# Side-chain changes in an antibody Fv against a Nematocida DOC domain

A phenylalanine on a helix marked the site addressed on the target, a DOC domain-containing protein from Nematocida. Beside it lay an acidic loop and a strand near the end of the chain. The binder was an antibody Fv, numbered here sequentially along each chain. All structures and binding effects described below were predicted by computation, and none was measured.

Target sequence: MEARLSTYKPGHGLEELFSDNLEQFWHTDGNLPHYIEIDFNQIKKLVSIRMNLGHTQDKSYIPKDIEIRYGKTREMASGLKSTVITDKMPIITIPIDEYCAYVQIVILSNHQEGRDSRIRGLSLACLD

Starting design: VH: QVQLVQSGAEVKKPGASVKVSCKAFGYRYVTGSVHWVRQAPGQGLEWVGWIKEAIDFTRYAQKFQGRVTMTRDTSISTAYMELSRLRSDDTAVYYCARTNREGFTPEFVYWGQGTMVTVSS VL: DIQMTQSPSSVSASVGDRVTIACQASQSINKSLNWYQQRPGKAPQLLIYKASNLQSGVPSRFSGSGSGTDFTLTINSLQPEDFATYYCQQTKSTPSTFGGGTKLEIK

Structure prediction before any mutation:
Amino acid sequence: MEARLSTYKPGHGLEELFSDNLEQFWHTDGNLPHYIEIDFNQIKKLVSIRMNLGHTQDKSYIPKDIEIRYGKTREMASGLKSTVITDKMPIITIPIDEYCAYVQIVILSNHQEGRDSRIRGLSLACLD
Amino acid sequence: QVQLVQSGAEVKKPGASVKVSCKAFGYRYVTGSVHWVRQAPGQGLEWVGWIKEAIDFTRYAQKFQGRVTMTRDTSISTAYMELSRLRSDDTAVYYCARTNREGFTPEFVYWGQGTMVTVSS
Amino acid sequence: DIQMTQSPSSVSASVGDRVTIACQASQSINKSLNWYQQRPGKAPQLLIYKASNLQSGVPSRFSGSGSGTDFTLTINSLQPEDFATYYCQQTKSTPSTFGGGTKLEIK
Repeated sequence: MEARLSTYKPGHGLEELFSDNLEQFWHTDGNLPHYIEIDFNQIKKLVSIRMNLGHTQDKSYIPKDIEIRYGKTREMASGLKSTVITDKMPIITIPIDEYCAYVQIVILSNHQEGRDSRIRGLSLACLD
Repeated sequence: QVQLVQSGAEVKKPGASVKVSCKAFGYRYVTGSVHWVRQAPGQGLEWVGWIKEAIDFTRYAQKFQGRVTMTRDTSISTAYMELSRLRSDDTAVYYCARTNREGFTPEFVYWGQGTMVTVSS
Repeated sequence: DIQMTQSPSSVSASVGDRVTIACQASQSINKSLNWYQQRPGKAPQLLIYKASNLQSGVPSRFSGSGSGTDFTLTINSLQPEDFATYYCQQTKSTPSTFGGGTKLEIK
């Protein structure tokens, strides 16, 4: 299993994104879109994606329009789910229920037209 | 609900290595942490380190740095802890634990049954 | 590293008693404290997380309180199954650390 980020600030990257510490987060460092790529290196049933956004005072860091791309490889990722995330829930769940070996989570916009996103945690629920 | 099953008890001589496995069963978040905690006979709990499942990130307690290696094989839902250059004071029950409740909080919700490692000459 | 000091190291009590167990952190951990119960020959089991939240399936006679450096586990109306060793754990910083344990024995 491998993961990659579009951009990140030092000390706010992959380790923080997958941390159990609620004070840690991935902080992007660039222009939209932002993305997370996950390659399972095998086909899995991806049941859902959960994101911990926390209760942030500055809502401009909260993702809004999200696109989930999935498939066998990055080049063959023809699966697509789109969603709009509220700025009112600290944890969101996106149901997928698809077999894939690759998934890309794309942040197309933030609330309040913010440039950068902050995500405190990412979880992928799978069936073996 | 996650169930954790560990490999069987081991008897080792000083200077040898031991590798303990921890296999997860059931519906789970594959992005969680696996922690290793040991308990010497009649003693308290001691944190050894952790590994993330999604990424090859590890952290070890300072006293184990250089002697412990934690790995995972996500294709068989199994985490491993290998301890080298064993000493008699490494004799303990070794537990794996997961923080995998909804993927975000650090409490150890699921525990393996423990693996007794005995180091004697 | 954050050191966790538990007191007392052991306590004798009778069924029906109320028991309190204290845990002190060497620096503020806010509410990043968990309590575990360990019965002889068994793995630890989570009782309380974030200082005061009861884990699912844990009886309501267990409660936790505190913030900062001082924390308490309270067991009301002890039952026979409560005679075990109890550990606090901080999860504020790495390495995560445990208290030395409190053994609760039948009087």

In the starting model, heavy-chain CDR-H2 gathered around target Phe18, CDR-H1 paired with the strand at target Leu124 and Cys126, and CDR-H3 reached target Asp20 and a patch around target Ile91. Each trial altered the template, meaning the best design up to that point.

## The target strand and the Asp20 loop

Trial 1 combined heavy-chain Tyr29Glu and Thr99Val, and the variant was predicted to perform on par with the template, which was retained. The tyrosine had rested against target Arg50, Ser123 and Ala125, whereas the glutamate hydrogen-bonded to target Ser123 and the Leu124 backbone. Valine still touched target Asp20 but lacked the hydroxyl to bond with it, and heavy-chain His35 gained a hydrogen bond to that aspartate. Losses and gains may have balanced.

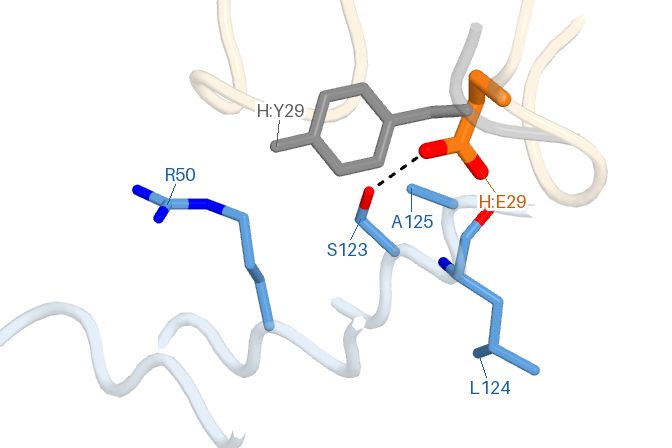
Heavy-chain Tyr29Glu is shown with the old side chain in gray, the new one in orange, and target Arg50, Ser123, Leu124 and Ala125 in blue. Only one of the repeated predictions is pictured each time, with dashes for its possible hydrogen bonds; the text goes by what most predictions agree on, which may be fewer bonds.

In trial 2, according to the prediction, heavy-chain Pro106His made the binder worse at holding the target. The proline in CDR-H3 had only grazed target Asp20. Histidine pressed against it, but the binder shifted, heavy-chain Thr99 lost its hydrogen bond to that residue, and CDR-H2 lost packing against target Leu14 and Phe18. The compact, rigid proline may have helped position the loop.

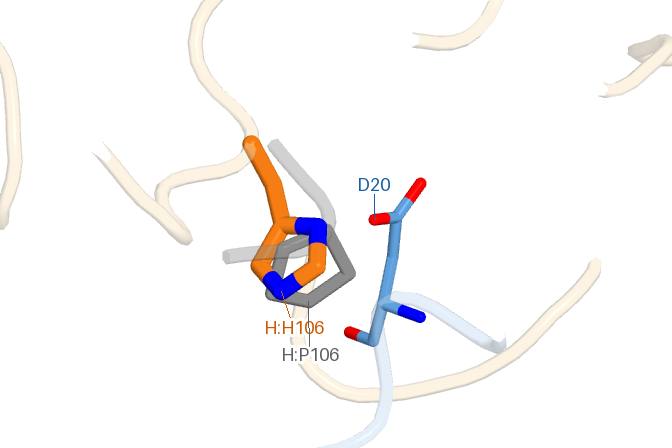
Heavy-chain Pro106His is shown beside target Asp20.

Trial 3 introduced heavy-chain Tyr29Phe, and the computed affinity fell. Without the hydroxyl, the ring kept its contact with target Ala125 but left Arg50 and Ser123. The neighboring heavy-chain Arg28 and Val30 also lost their backbone hydrogen bonds to target Cys126 and Leu124. Together with the glutamate tolerated in trial 1, this suggested that a side-chain oxygen suited these polar surroundings.

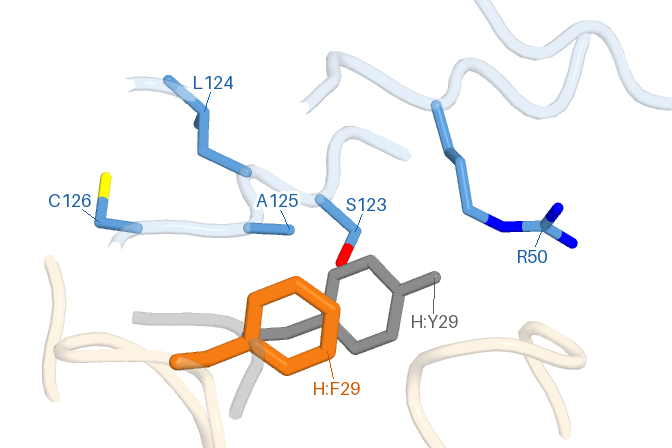
Heavy-chain Tyr29Phe is shown with target Arg50 and Ser123 through Cys126.

## The Phe18 helix and the Ile91 patch

In trial 4, heavy-chain Lys52His left predicted binding essentially unchanged and was not adopted. Both side chains at this CDR-H2 position lay against target Phe18 and hydrogen-bonded to its backbone. Histidine, although usually neutral, can donate a hydrogen bond as lysine does, so a full positive charge appeared unnecessary.

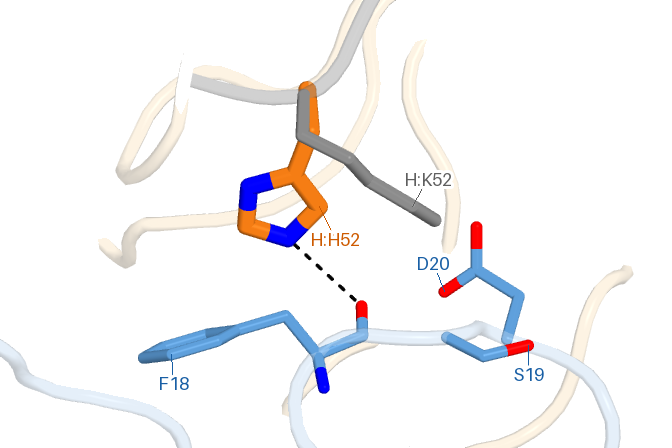
Heavy-chain Lys52His is shown with target Phe18, Ser19 and Asp20.

Trial 5 paired heavy-chain Gly103Lys with Phe104Tyr, and the modelled variant performed far worse than the template. The CDR-H3 phenylalanine had nestled among target Arg50, Met51, Asn52, Ile91 and Gly121 through Ser123. Tyrosine added a hydrogen bond to target Arg50 but lost Met51, Leu122 and Ser123. The lysine merely brushed target Leu22, where glycine had made no lasting contact. The binder moved, and CDR-H1 lost its backbone pairing with the strand. Either the added hydroxyl or the loss of glycine's flexibility could have been responsible.

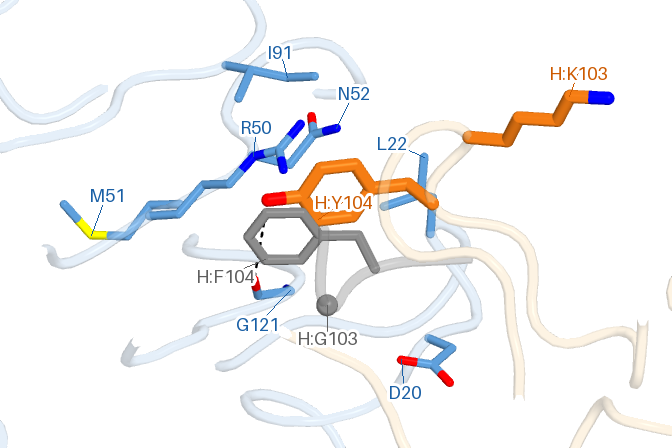
Heavy-chain Gly103Lys and Phe104Tyr are shown with target Asp20, Leu22, Arg50, Met51, Asn52, Ile91 and Gly121.

## CDR-H1 and the light-chain loops

In trial 6, heavy-chain Arg28Thr and Ser33Asn were predicted to make the binder better at holding the target, and the pair entered the template. Serine had hydrogen-bonded to target Asp20, while the longer asparagine reached the backbone of target Phe18. Arginine had shared a backbone hydrogen bond with target Cys126, but threonine made no stable contact in this model. The amide's reach was a plausible benefit, although neither change was tested alone.

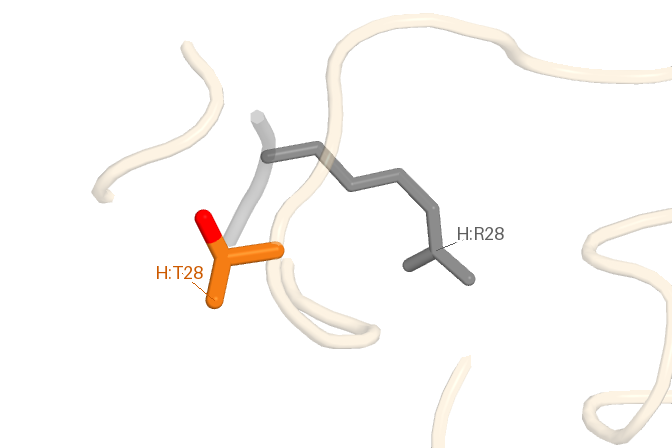
Heavy-chain Arg28Thr is shown with the old binder laid onto the new pose and no target residue near enough to draw.

Trial 7 introduced heavy-chain Asn33Phe and light-chain Ser32Arg, and the expected affinity fell sharply. The asparagine had bonded to the target Phe18 backbone, and the serine had not engaged the target consistently. The variant could not be placed reliably, so its contacts were unknown. A bulky ring unable to form that bond may have fitted poorly, but the arginine could also have contributed.

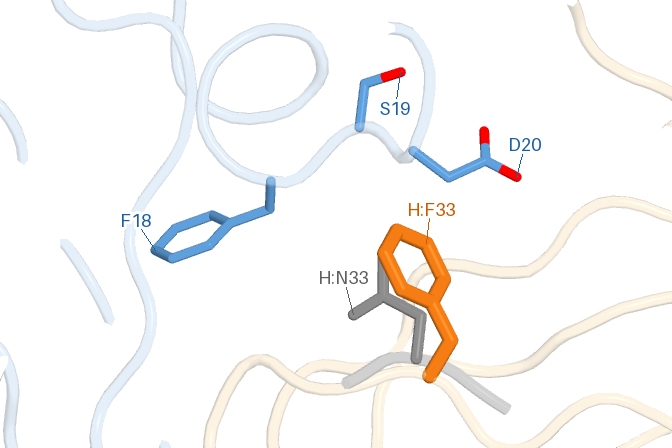
Heavy-chain Asn33Phe is shown with target Phe18, Ser19 and Asp20.

In trial 8, heavy-chain Gly32Glu with light-chain Ile29Leu greatly weakened predicted binding. Neither position held a steady contact with the target before or after, and heavy-chain Asn33 and His35 even gained interactions with target Asp20. The contacts therefore did not explain the result. Loop strain or an added negative charge near that aspartate remained possibilities.

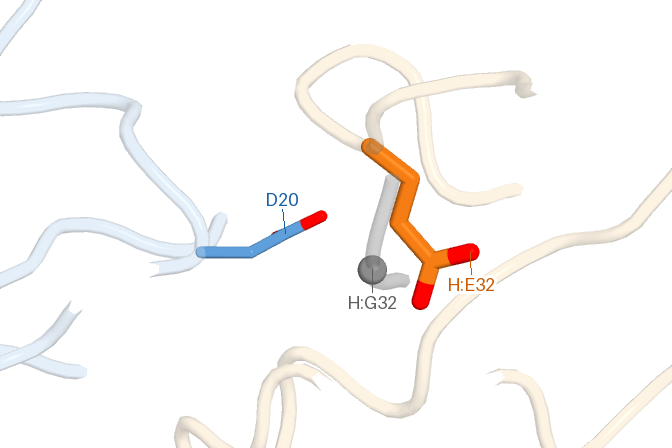
Heavy-chain Gly32Glu is shown with target Asp20.

Trial 9 combined heavy-chain Val30Ile and light-chain Ser96Arg, and the variant was predicted to outperform the template, which it replaced. In the preceding template, valine had only skimmed target Leu124 and Cys126. Isoleucine packed against both, reached target Met1, Phe40 and Lys44, and formed a backbone hydrogen bond with Leu124. Heavy-chain Thr105 also settled against target Leu22. The extra carbon probably filled a largely nonpolar recess. Light-chain position 96 made no persistent target contact in either form, but an indirect contribution could not be excluded.

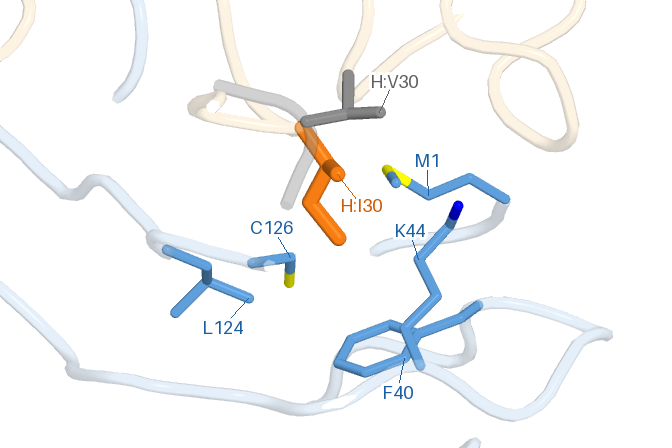
Heavy-chain Val30Ile is shown with target Met1, Phe40, Lys44, Leu124 and Cys126, with the old binder laid onto the new pose.

## The heavy-chain loops around the strand

In trial 10, according to the prediction, heavy-chain Thr58Leu made the binder far worse at holding the target. Neither side chain at this CDR-H2 position engaged the target steadily, yet the binder changed position. Heavy-chain Tyr27 left target Val47 and Ala125, and heavy-chain Thr28 lost the backbone hydrogen bond to target Cys126 that it had by then acquired. New contacts elsewhere, including a salt bridge from heavy-chain Lys52 to target Asp20, evidently did not compensate. The effect seemed indirect, perhaps because threonine supported the local fold.

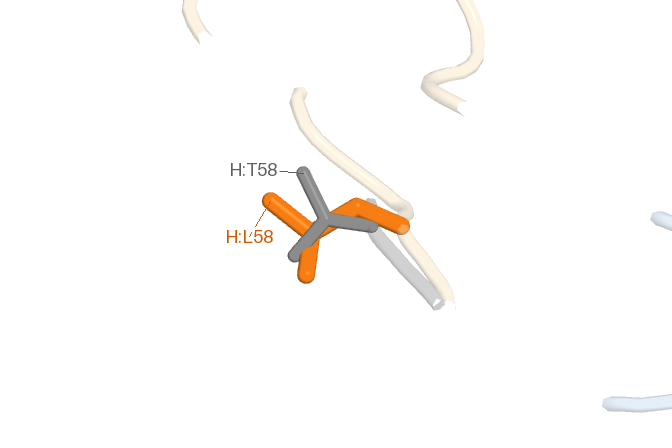
Heavy-chain Thr58Leu is shown with the old binder laid onto the new pose and no target residue within drawing range.

Trial 11 introduced heavy-chain Tyr29Lys, and the computed affinity dropped steeply. Tyrosine had lain along target Ser123, Leu124 and Ala125, whereas lysine scarcely reached target Val47. The binder shifted, again losing the strand contacts of heavy-chain Tyr27 and Thr28. Like phenylalanine, lysine lacked the side-chain oxygen of tyrosine and glutamate, and its positive charge may also have been repelled by target Arg50.

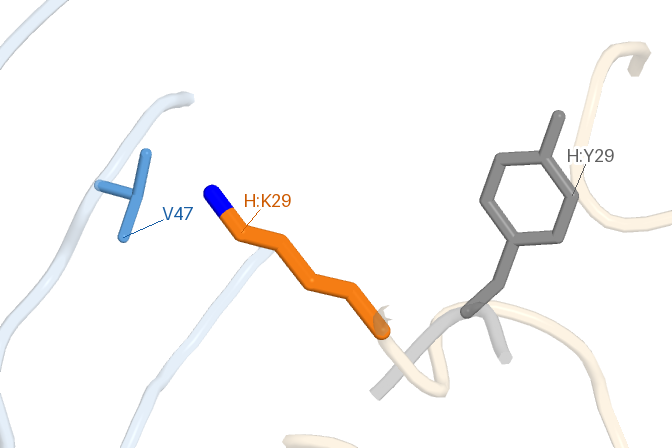
Heavy-chain Tyr29Lys is shown with target Val47, with the old binder laid onto the new pose.

In trial 12, heavy-chain Ala54Asn with Thr99Val weakened modelled binding. Alanine had sat against target Phe18, but asparagine instead bonded to the target Leu124 backbone and touched Cys126. Valine again gave up the hydrogen bond to target Asp20. In the displaced complex, heavy-chain Tyr27 and Thr28 lost strand contacts. The valine change had been tolerated in trial 1, hinting that the polar asparagine suited target Phe18 poorly, but the template and partner change had differed there.

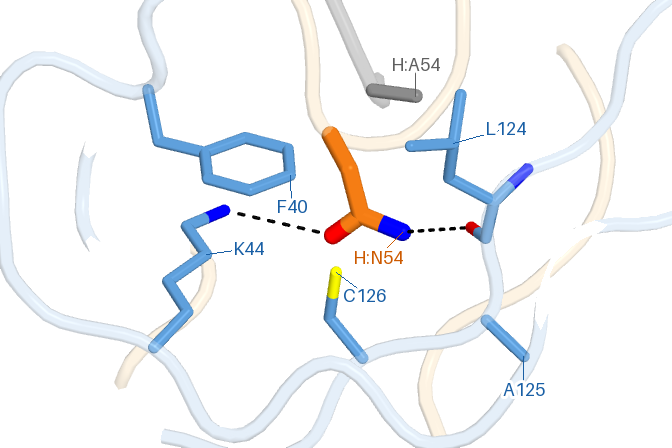
Heavy-chain Ala54Asn is shown with target Phe40, Lys44 and Leu124 through Cys126, with the old binder laid onto the new pose.

In trial 13, the heavy-chain Tyr27Phe variant was predicted to perform better than the template and was carried forward. Both rings lay against target Val47, Ala125 and Leu127, so the contacts alone did not account for the gain. These partners were all nonpolar and may have preferred a ring without a hydroxyl, which is costly to withdraw from water.

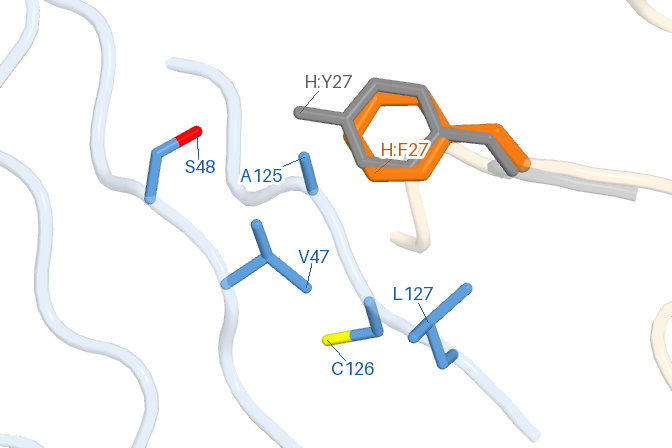
Heavy-chain Tyr27Phe is shown with target Val47, Ser48, Ala125, Cys126 and Leu127.

In trial 14, heavy-chain Arg101Val was predicted to loosen the binder's hold on the target and was not kept. The CDR-H3 arginine had formed a salt bridge with target Asp20, hydrogen-bonded to the backbones of target Ser19 and Leu122, and bonded through its own backbone to target Ser123. Valine retained only a glancing contact with Ser123. Light-chain Arg96 gained a salt bridge to target Asp20, but heavy-chain Thr99 lost hold of it. Arginine's length and charge probably allowed it to span the acidic loop and the strand.

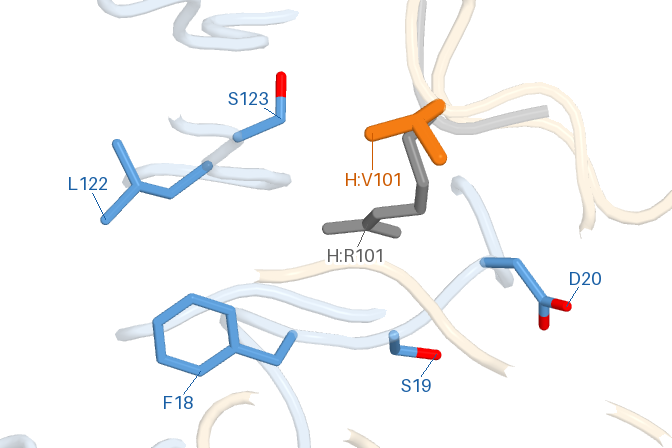
Heavy-chain Arg101Val is shown with target Phe18, Ser19, Asp20, Leu122 and Ser123.

## The whole interface

The best design came from trial 13 and carried heavy-chain Tyr27Phe, Arg28Thr, Val30Ile and Ser33Asn with light-chain Ser96Arg. It was predicted to bind far better than the starting design, and its interface was modelled with confidence.

Final design: VH: QVQLVQSGAEVKKPGASVKVSCKAFGFTYITGNVHWVRQAPGQGLEWVGWIKEAIDFTRYAQKFQGRVTMTRDTSISTAYMELSRLRSDDTAVYYCARTNREGFTPEFVYWGQGTMVTVSS VL: DIQMTQSPSSVSASVGDRVTIACQASQSINKSLNWYQQRPGKAPQLLIYKASNLQSGVPSRFSGSGSGTDFTLTINSLQPEDFATYYCQQTKSTPRTFGGGTKLEIK

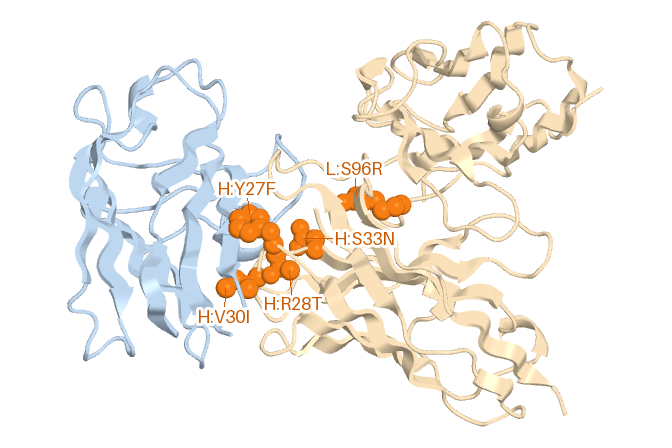
The final complex is shown with the target in pale blue, the binder in pale orange, and side chains that differ from the start as orange spheres.

The predictions favored a CDR-H1 backbone paired with target Leu124 and Cys126, supported by a nonpolar ring at heavy-chain position 27 and tyrosine at 29. Heavy-chain Ile30 in the recess and Asn33, which finally bonded to both target Phe18 and Asp20, were also favored, though each arrived with another change. Target Phe18 was best served by nonpolar heavy-chain Ala54 and Ile55 and a hydrogen-bond donor at position 52. In CDR-H3, the preferred arrangement placed heavy-chain Arg101 at target Asp20 and heavy-chain Phe104 on the target Ile91 patch, with heavy-chain Gly103 and Pro106 intact.

The predictions disfavored phenylalanine or lysine at heavy-chain position 29, leucine at 58, valine at 101 and histidine at 106. Paired changes also cast doubt on an acid at heavy-chain position 32, a bulky ring at 33, an amide at 54, and lysine at 103 with tyrosine at 104. Every variant that shifted the binder and broke its backbone pairing with the strand was predicted to bind less well, despite gaining contacts elsewhere.